The target here is a DUF1364 domain-containing protein from Burkholderiales, and the binder is a nanobody of 116 residues.

Target sequence: MTARLIGIPKPQTFRSEKLRRAVATLPCQACGRSGSTQAAHANMGKGMGIKASDALVAALCTKCHSELDQGGKMSKVARREFEAEMVLKTYVALIEAGVIGVLK
Starting nanobody: QVQLQESGGGLVQAGGSLRLSCVASGRSISLFVMVWFRQAPGKERKFVAAIYGGRTLYAESVKGRFTISRDNAKNTVHLQMNSLKPEDTAVYYCHSLDTDEVIAYWGKGTQVTVSS

Predicted structure:
């Protein structure tokens, strides 16, 4: 193996309680509310109860999380786009907080 | 395994422009989350810009001045930095997340220095 310029890869299985606690400290990435933020797993075409990687979570308050889970008034396409945006915002916030294993 | 190499840093006067590149090797980054961070001396690392699929996100301090883009044919992410200010002085780091393997990678960084 040639070690030219490297980031240090670490395998991640994101079922970490540490990650969930870190997400709880973030403001909701949809509405900005603090104090009730939860890790909402994006619905990536899997059935309910099948969780995606924790790297694909959205930090959403209880209200925004419930609205996303219940299907609301968004089309399927709009919902998937919203989920992707929330996941991206959450990932960046976790890296800046120094919490997620992606810093490893 | 992915390896990231940044380039394009240097010394530039305030108001000038630089274009950073981050070349990836090992695997295609077309479906990765790609992020630029920067770290000024004695400061914490700060988010600059990110791209995931067709979506981009910018720190408020760089919105309208910086543009992140991806060239999948060259397996490269760029950061076009315009209207540079002395506060943009930092080491700029490329970061990637392989969303399938859930593995993150960091480059070694490239220095950007903006003089007044």
């Amino acid at each position: 193996m040639t070690a030219r310029l490297i980031g240090i890869p670490k395998p991640q299985t994101f079922r970490s309680e540490k990650l969930r606690r870190a997400v709880a400290t973030l403001p909701c990435q949809a509405c900005g509310r603090s104090g009730s933020t939860q890790a909402a797993h994006a619905n990536m075409g899997k059935g309910m109860g099948i969780k995606a990687s924790d790297a694909l979570v959205a930090a959403l308050c209880t209200k925004c999380h419930s609205e996303l889970d219940q299907g609301g008034k968004m089309s399927k396409v709009a919902r998937r786009e919203f989920e992707a945006e929330m996941v991206l915002k959450t990932y960046v916030a976790l890296i800046e907080a120094g919490v997620i294993g992606v810093l490893k | 395994q992915v390896q990231l190499q940044e380039s394009g840093g240097g010394l530039v006067q305030a108001g000038g422009s630089l274009r950073l590149s981050c070349v990836a090797s090992g695997r295609s980054i077309s479906l990765f989350v790609m992020v630029w961070f920067r770290q000024a001396p004695g400061k914490e690392r700060k988010f600059v810009a990110a791209i995931y699929g067709g979506r981009t996100l910018y720190a408020e301090s760089v919105k309208g001045r910086f543009t992140i883009s991806r060239d999948n044919a060259k397996n490269t992410v760029h950061l076009q930095m315009n209207s540079l200010k002395p506060e943009d002085t930092a080491v700029y780091y490329c970061h990637s997340l392989d969303t399938d393997e859930v593995i993150a990678y960091w480059g070694k960084g490239t220095q950007v220095t903006v003089s007044s």

Nothing below was measured: the structures are predictions, and the changes in binding were judged from them by a computational model. Residues are numbered straight along each chain, not by an antibody scheme.

Step 1 made three swaps in the nanobody: Y52R in CDR2, plus A104W and Y105D in CDR3. In the starting design, Y52 lay against the target's L88 and A104 against its V102, while Y105 had no lasting contact. The triple variant is expected to be a weaker binder, so the start remained the baseline. The model didn't settle on a reliable pose, so there are no new contacts to read. One plausible problem is the charge R52 would bring to greasy L88.

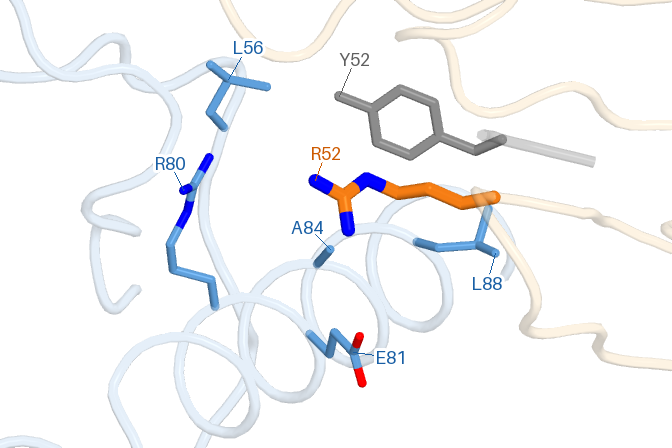
Close-up of Y52R, with the old side chain gray, the new one orange and the target's residues, including L88, E81 and A84, blue. Here and below, any dashes link polar atoms that lie close in one sampled model; only those that persist from model to model count as bonds in the text.

Step 2 combined L57D in CDR2 with L97W and A104M in CDR3. L57 had rested on the target's L88 and K89, L97 on its Y91, and A104 on V102. Predicted binding was far weaker, and the baseline stayed put. Again the pose was too uncertain to interpret. D57 probably hurt, since it trades a greasy side chain for a charged one beside L88, but the trio can't be separated.

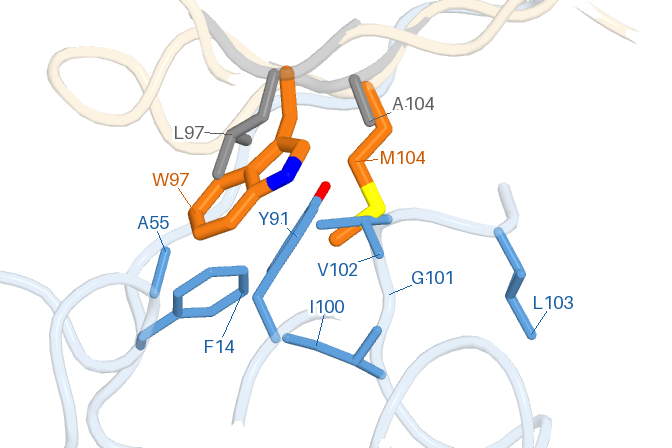
Close-up of L97W and A104M laid onto the earlier design's pose, near target residues Y91, I100 and V102.

Step 3 kept the L57D idea but paired it with Y105I, at a CDR3 position without a steady contact. Computed binding went down by a large margin, leaving the baseline unchanged. There was no dependable pose here either. This is a second poor result containing D57, which fits the idea that a negative charge is unwelcome against L88, though I105 could have contributed.

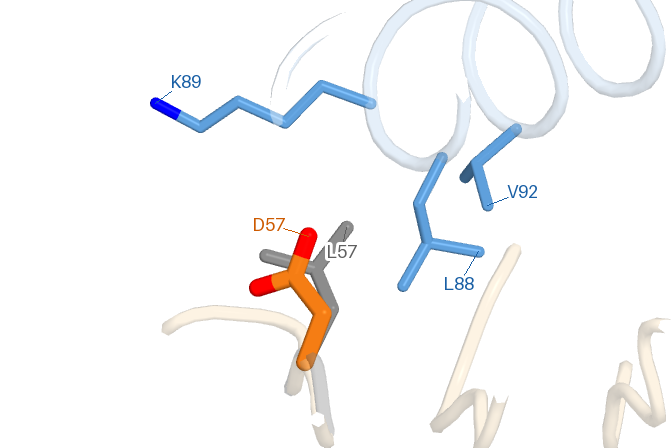
Close-up of L57D laid onto the earlier design's pose, near target residues L88, K89 and V92.

Step 4 tried Y52L together with Y105G. Y52 was the residue covering the target's L88; Y105 still touched nothing consistently. The modelled interface deteriorated, and the baseline was kept. With no trustworthy pose, the reason has to be inferred: leucine is greasy enough for L88 but lacks tyrosine's broad aromatic ring.

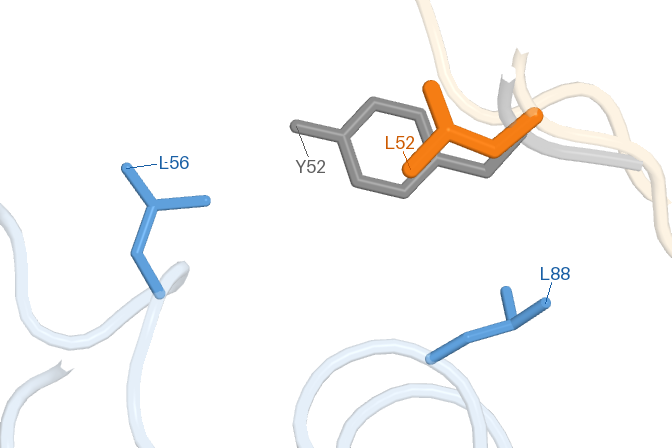
Close-up of Y52L laid onto the earlier design's pose, near target residues L56 and L88.

Step 5 changed V33A in CDR1, and H95K and I103F in CDR3. V33 had packed against the target's Y91. H95 had hydrogen-bonded to that same Y91 while also resting on it and on I95. I103 had only a faint contact with P11. Predicted affinity fell sharply, so this set was dropped. The new pose couldn't be relied on, but A33 offers less greasy surface to Y91, and K95 replaces an aromatic ring with a flexible charged chain.

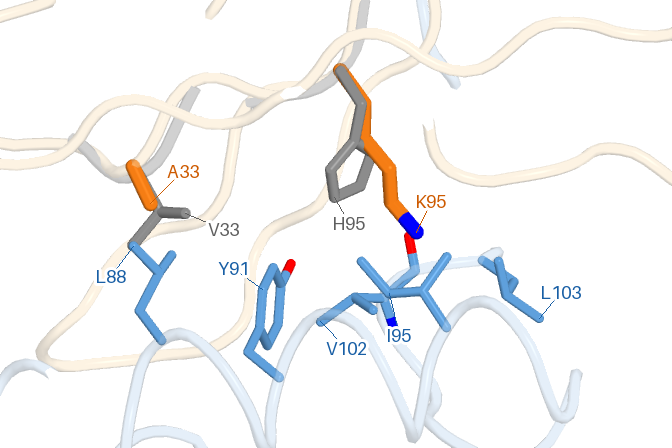
Close-up of H95K and V33A laid onto the earlier design's pose, near target residues Y91, L88 and I95.

Step 6 brought Y52D and L57F in CDR2 together with I103K in CDR3. The first two positions both leaned on the target's L88, with L57 also reaching K89, while I103 grazed P11. The result is expected to be a much weaker binder, and the baseline held. No contacts could be assigned with confidence. D52 is an obvious suspect, as a charge facing greasy L88, but the blame can't be pinned on it alone.

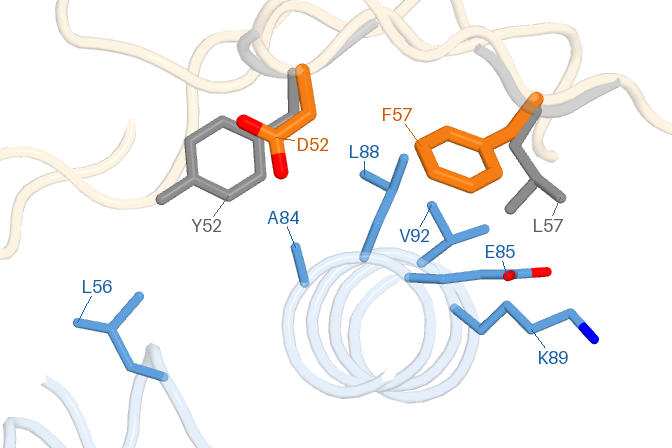
Close-up of L57F and Y52D laid onto the earlier design's pose, near target residues L88, K89 and E85.

Step 7 swapped Y52E, R55P and I103M. Besides Y52 on L88 and I103 near P11, this involved R55, which formed salt bridges with the target's E81 and E85 and packed on E85. Predicted binding was far weaker, with the baseline unchanged. The pose was unclear once more. E52, like D52 before it, would set a negative charge against L88, which is the simplest reading.

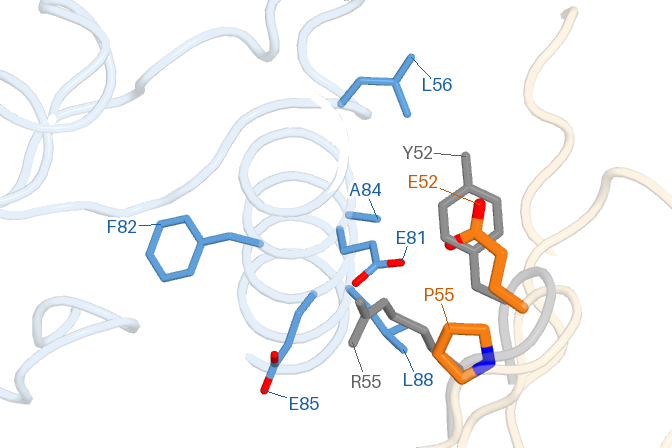
Close-up of R55P and Y52E laid onto the earlier design's pose, near target residues E81, E85 and L88.

Step 8 introduced V33M, L97K and A104M. V33 and L97 both sat on the target's Y91, and A104 sat on V102. Computed binding stayed about level, so the baseline was not replaced. This time the pose was readable, though shifted. M33 spread over V87, L88 and Y91, K97 still lay on Y91, and M104 moved to Y91 and I100. Y52 also gained A84 and V87, and W106 gained V102. Perhaps the extra greasy contact offset the cost of placing a charge at 97.

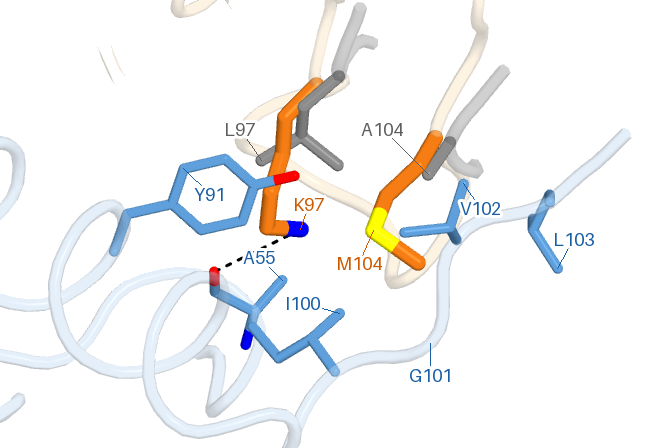
Close-up of A104M and L97K, near target residues Y91, I100 and V102.

Step 9 made three conservative changes: L57M in CDR2, and L97I and V102I in CDR3. The old side chains had rested on the target's L88 and K89, on Y91, and on F14, respectively. The modelled interface deteriorated, and the baseline stood. The pose was not reliable. All three replacements are still greasy, so polarity doesn't explain the loss; shape might, but the contacts can't show it.

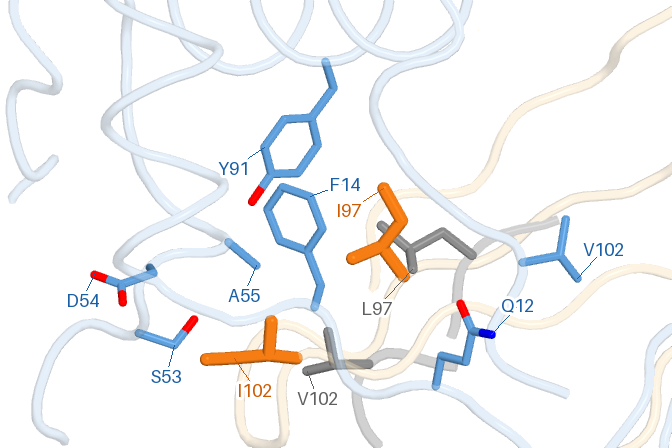
Close-up of V102I and L97I, near target residues F14, Y91 and A55.

Step 10 changed V33I in CDR1 and E101T in CDR3. V33 was packed on the target's Y91, and E101 had no steady partner. Predicted affinity rose, and this pair became the new baseline. I33 stayed on Y91 and T101 still touched nothing consistently, but the pose shifted so that Y52 also met A84 and W106 met V102. The slightly larger, greasy I33 may fill the space beside Y91 better, although E101T shares the credit.

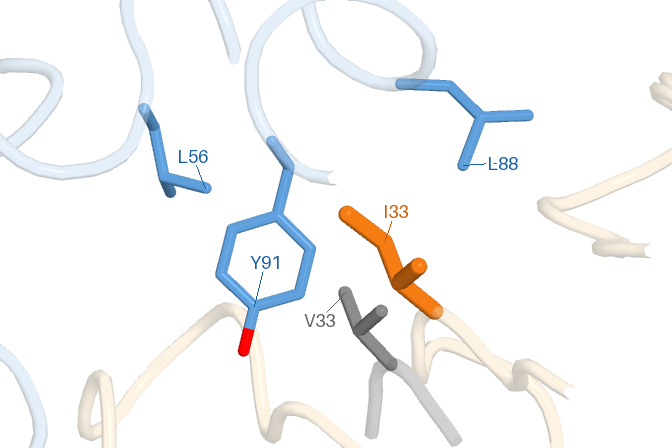
Close-up of V33I, near target residues Y91, L88 and L56.

Step 11, built on that baseline, put valine back with I33V and added A50L and Y52L in CDR2. I33 sat on the target's Y91, A50 on L88, and Y52 now covered M44, A84 and L88. Computed binding dropped a long way, so the baseline kept I33, A50 and Y52. No firm pose emerged. Here L52 again gives up an aromatic ring, and L50 adds bulk where a small residue had fitted against L88.

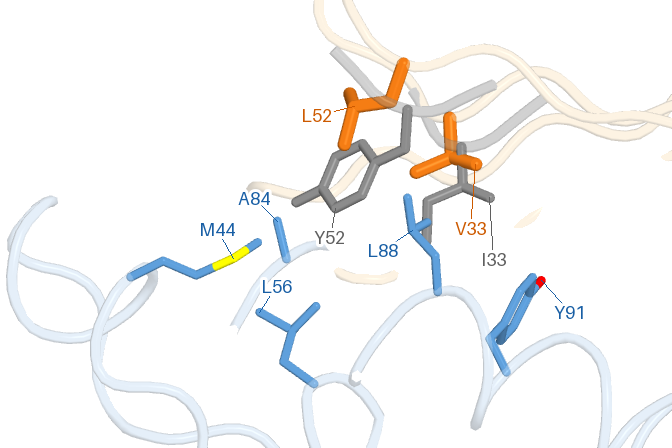
Close-up of Y52L and I33V, near target residues Y91, L88, M44 and A84.

Step 12 repeated I33V, now with L57F. I33 was on the target's Y91, and L57 on L88 and K89. The double variant is expected to be a weaker binder, and the baseline carried on. V33 now only brushed L88, while F57 lay on E85 and L88. The pose moved too: Y52 came away from L88, R55 lost its salt bridge with E81, and T99 left L56. Bulky F57 may have crowded its neighbors, but V33 changed at the same time.

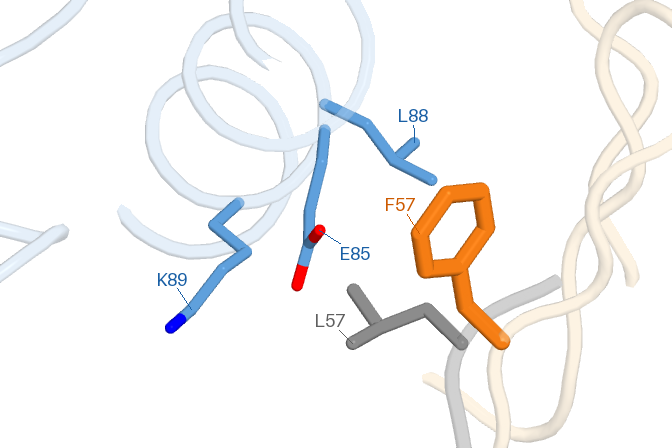
Close-up of L57F, near target residues L88, E85 and K89.

Step 13 paired H95K with I103K, both in CDR3. H95 hydrogen-bonded to the target's Y91 and packed on it, whereas I103 had no lasting contact. Predicted binding was far weaker, and neither swap was kept. The model gave no pose worth reading. As in step 5, lysine at 95 would sacrifice histidine's aromatic surface against Y91, though I103K clouds the comparison.

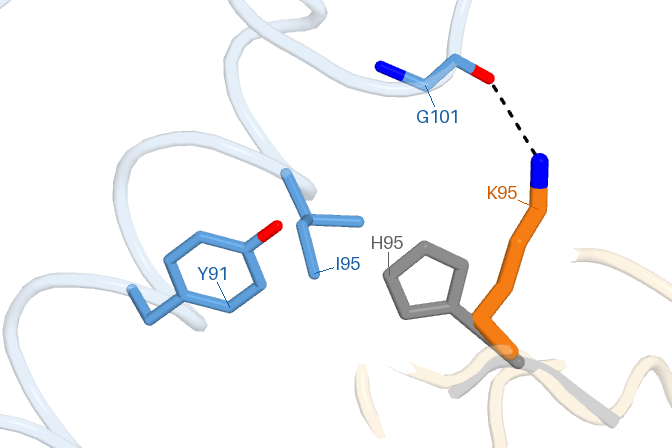
Close-up of H95K, near target residues Y91, I95 and G101.

Step 14 made Y52S, R55E and L97F. Y52 covered the target's M44, A84 and L88, R55 held a salt bridge with E81 and packed on E85, and L97 lay on Y91. The modelled interface deteriorated badly, leaving the baseline as it was. The pose couldn't be trusted, but E55 would put a negative charge near two target glutamates, where repulsion is likely.

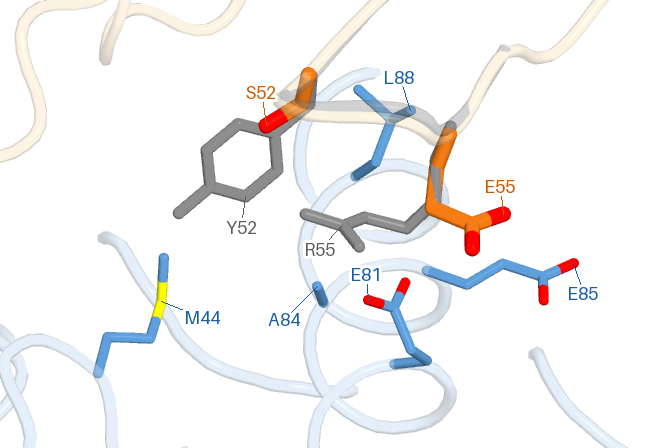
Close-up of R55E and Y52S laid onto the earlier design's pose, near target residues E81, E85, L88 and M44.

Step 15 combined L57F, L97I and I103D. L57 was on the target's L88 and K89, L97 was on Y91, and I103 had no steady contact. Predicted affinity fell, so the baseline persisted. No clear set of contacts came out. F57 and I97 had each appeared in weaker combinations before, and extra bulk at 57 remains a reasonable, unproven explanation.

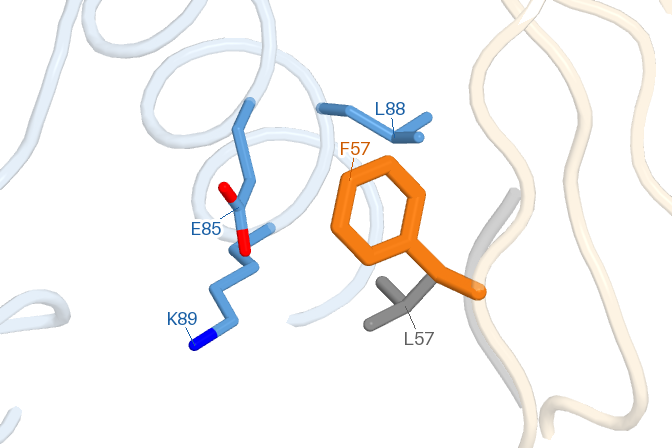
Close-up of L57F laid onto the earlier design's pose, near target residues L88, K89 and E85.

Step 16 trimmed three side chains: R55A and L57A in CDR2, and V102G in CDR3. R55 had its salt bridge with the target's E81 and its packing on E85, L57 touched L88 and K89, and V102 skimmed S53 and A55. Predicted binding was stronger, and all three swaps joined the baseline. A55 rested on E85 and L88, A57 on L88, and G102 lightly touched F14 and A55. The pose shifted, bringing V35 onto Y91 and D100 into a salt bridge with K46, while F47 lost its backbone hydrogen bond to E96. Smaller side chains may let CDR2 sit closer to the helix.

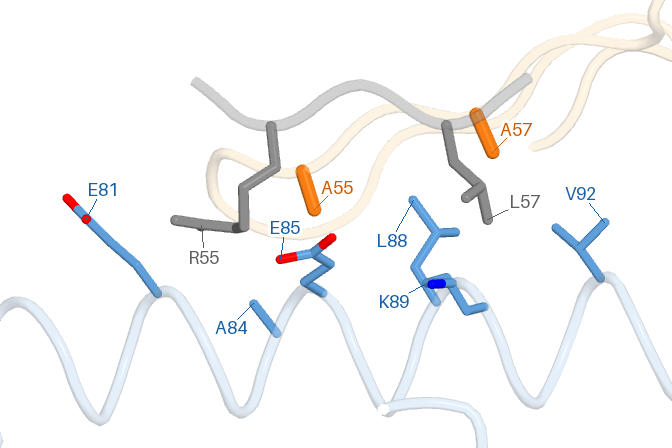
Close-up of R55A and L57A, near target residues E81, E85, L88 and K89.

Step 17 tested G26W in CDR1 with D100S and T101F in CDR3. G26 touched nothing steadily, D100 had the salt bridge with the target's K46, and T101 now rested on K10. Computed binding went down, and the baseline was retained. W26 found no lasting contact, S100 only skimmed residues 12 to 14 and S53, and F101 packed on P11 and Q12. A55 did gain A84, so the contacts alone don't explain the loss.

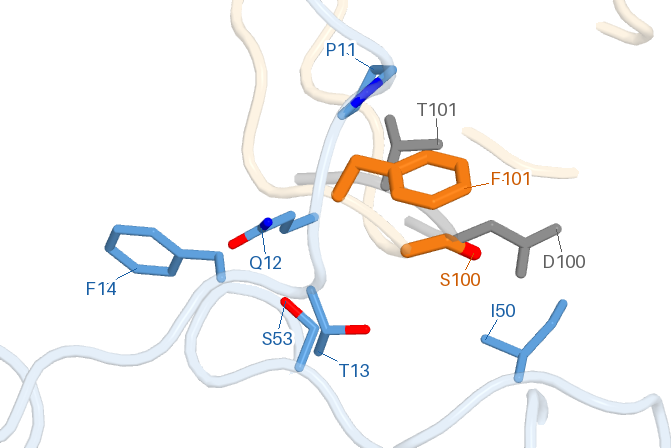
Close-up of T101F and D100S, with the old binder laid onto the new pose, near target residues P11, Q12, F14 and S53.

Step 18 changed L97F, D100E and G102A, all in CDR3. L97 was on the target's Y91, D100 was paired with K46, and G102 barely met F14 and A55. The model saw almost no difference in binding, so the baseline didn't move. F97 reached A55 as well as Y91, A102 packed on F14, and E100 swapped the salt bridge for a backbone hydrogen bond to S53. The gains and the lost charge pairing may simply have balanced.

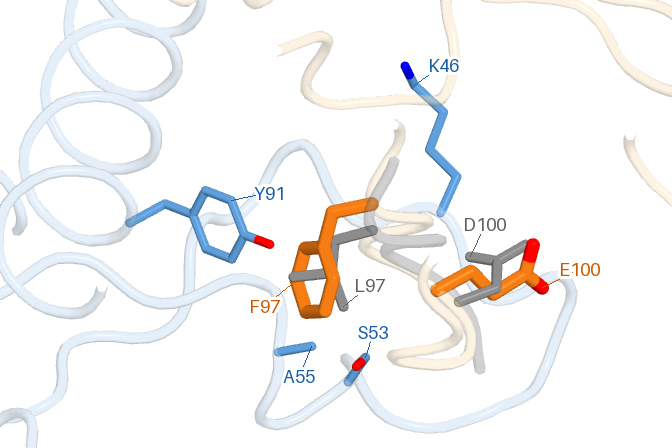
Close-up of L97F and D100E, near target residues Y91, A55, K46 and S53.

Step 19 made Y52F in CDR2, and D100E and A104I in CDR3. Y52 was by now packed among the target's M44, L56, A84, V87 and L88, D100 was bridged to K46, and A104 had no steady contact. The trio is expected to be a stronger binder and became the baseline. F52 kept all five contacts, E100 only brushed F14 and S53, and I104 lightly touched Y91 and I100. V35 also gained I95. Losing tyrosine's hydroxyl probably suits F52's greasy surroundings, but the three swaps weren't separated.

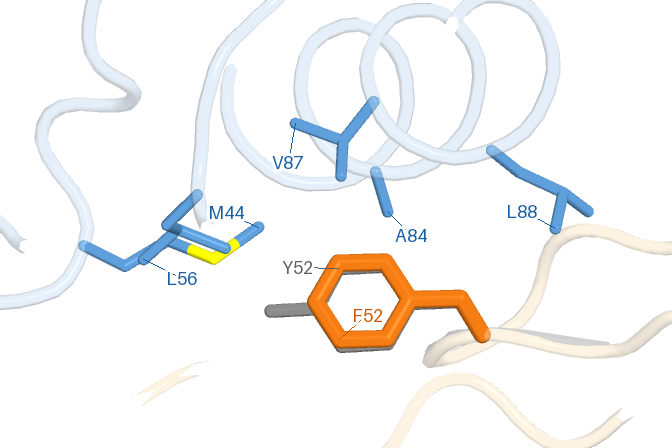
Close-up of Y52F, near target residues M44, L56, A84, V87 and L88.

That last variant was the best of the whole series, with predicted binding far stronger than the starting nanobody's.

Final nanobody: QVQLQESGGGLVQAGGSLRLSCVASGRSISLFIMVWFRQAPGKERKFVAAIFGGATAYAESVKGRFTISRDNAKNTVHLQMNSLKPEDTAVYYCHSLDTETGIIYWGKGTQVTVSS

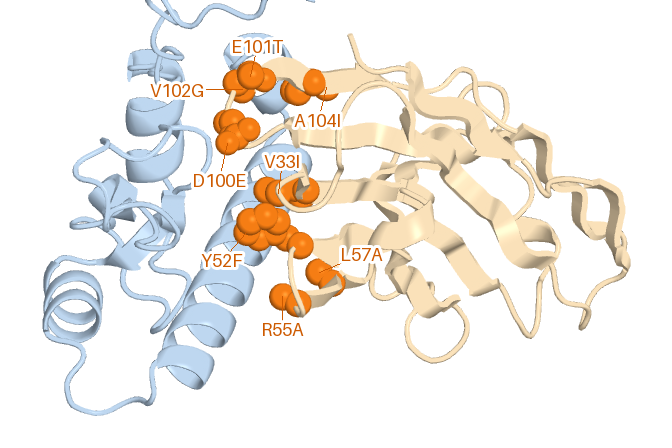
The whole final complex, with the target pale blue, the binder pale orange and the side chains that differ from the start shown as orange spheres.

So what does this target seem to want? The predictions favor a greasy, closely fitted surface against the helix carrying L88, Y91 and I95. Binder position 52 carries much of it and calls for an aromatic, with F in the best design; combinations containing L, S, R, D or E there all came out weaker. Position 33 suits a mid-sized greasy residue such as I. Position 50 is best left as A, since the one set with L there did badly.

At 55 and 57, the pair of alanines is favored, although V102G arrived with them. The salt bridge from R55 was evidently dispensable, but sets with P or E at 55 fell far, as did those with D at 57, and F or M at 57 never helped. Keep H95 for its contact with Y91, because both sets with K were much weaker. L97 is a sound default: K and F were tolerated in some company, while sets with I or W lost out.

The 100 to 104 stretch is harder to read. E100, T101, G102 and I104 all sit in the best design, yet their contacts are light or absent, so their individual worth is open. I103 and Y105 are safest left alone, as every set that changed them was predicted to be weaker. Above all, avoid putting charge against L88 or adding bulk where CDR2 already fits closely.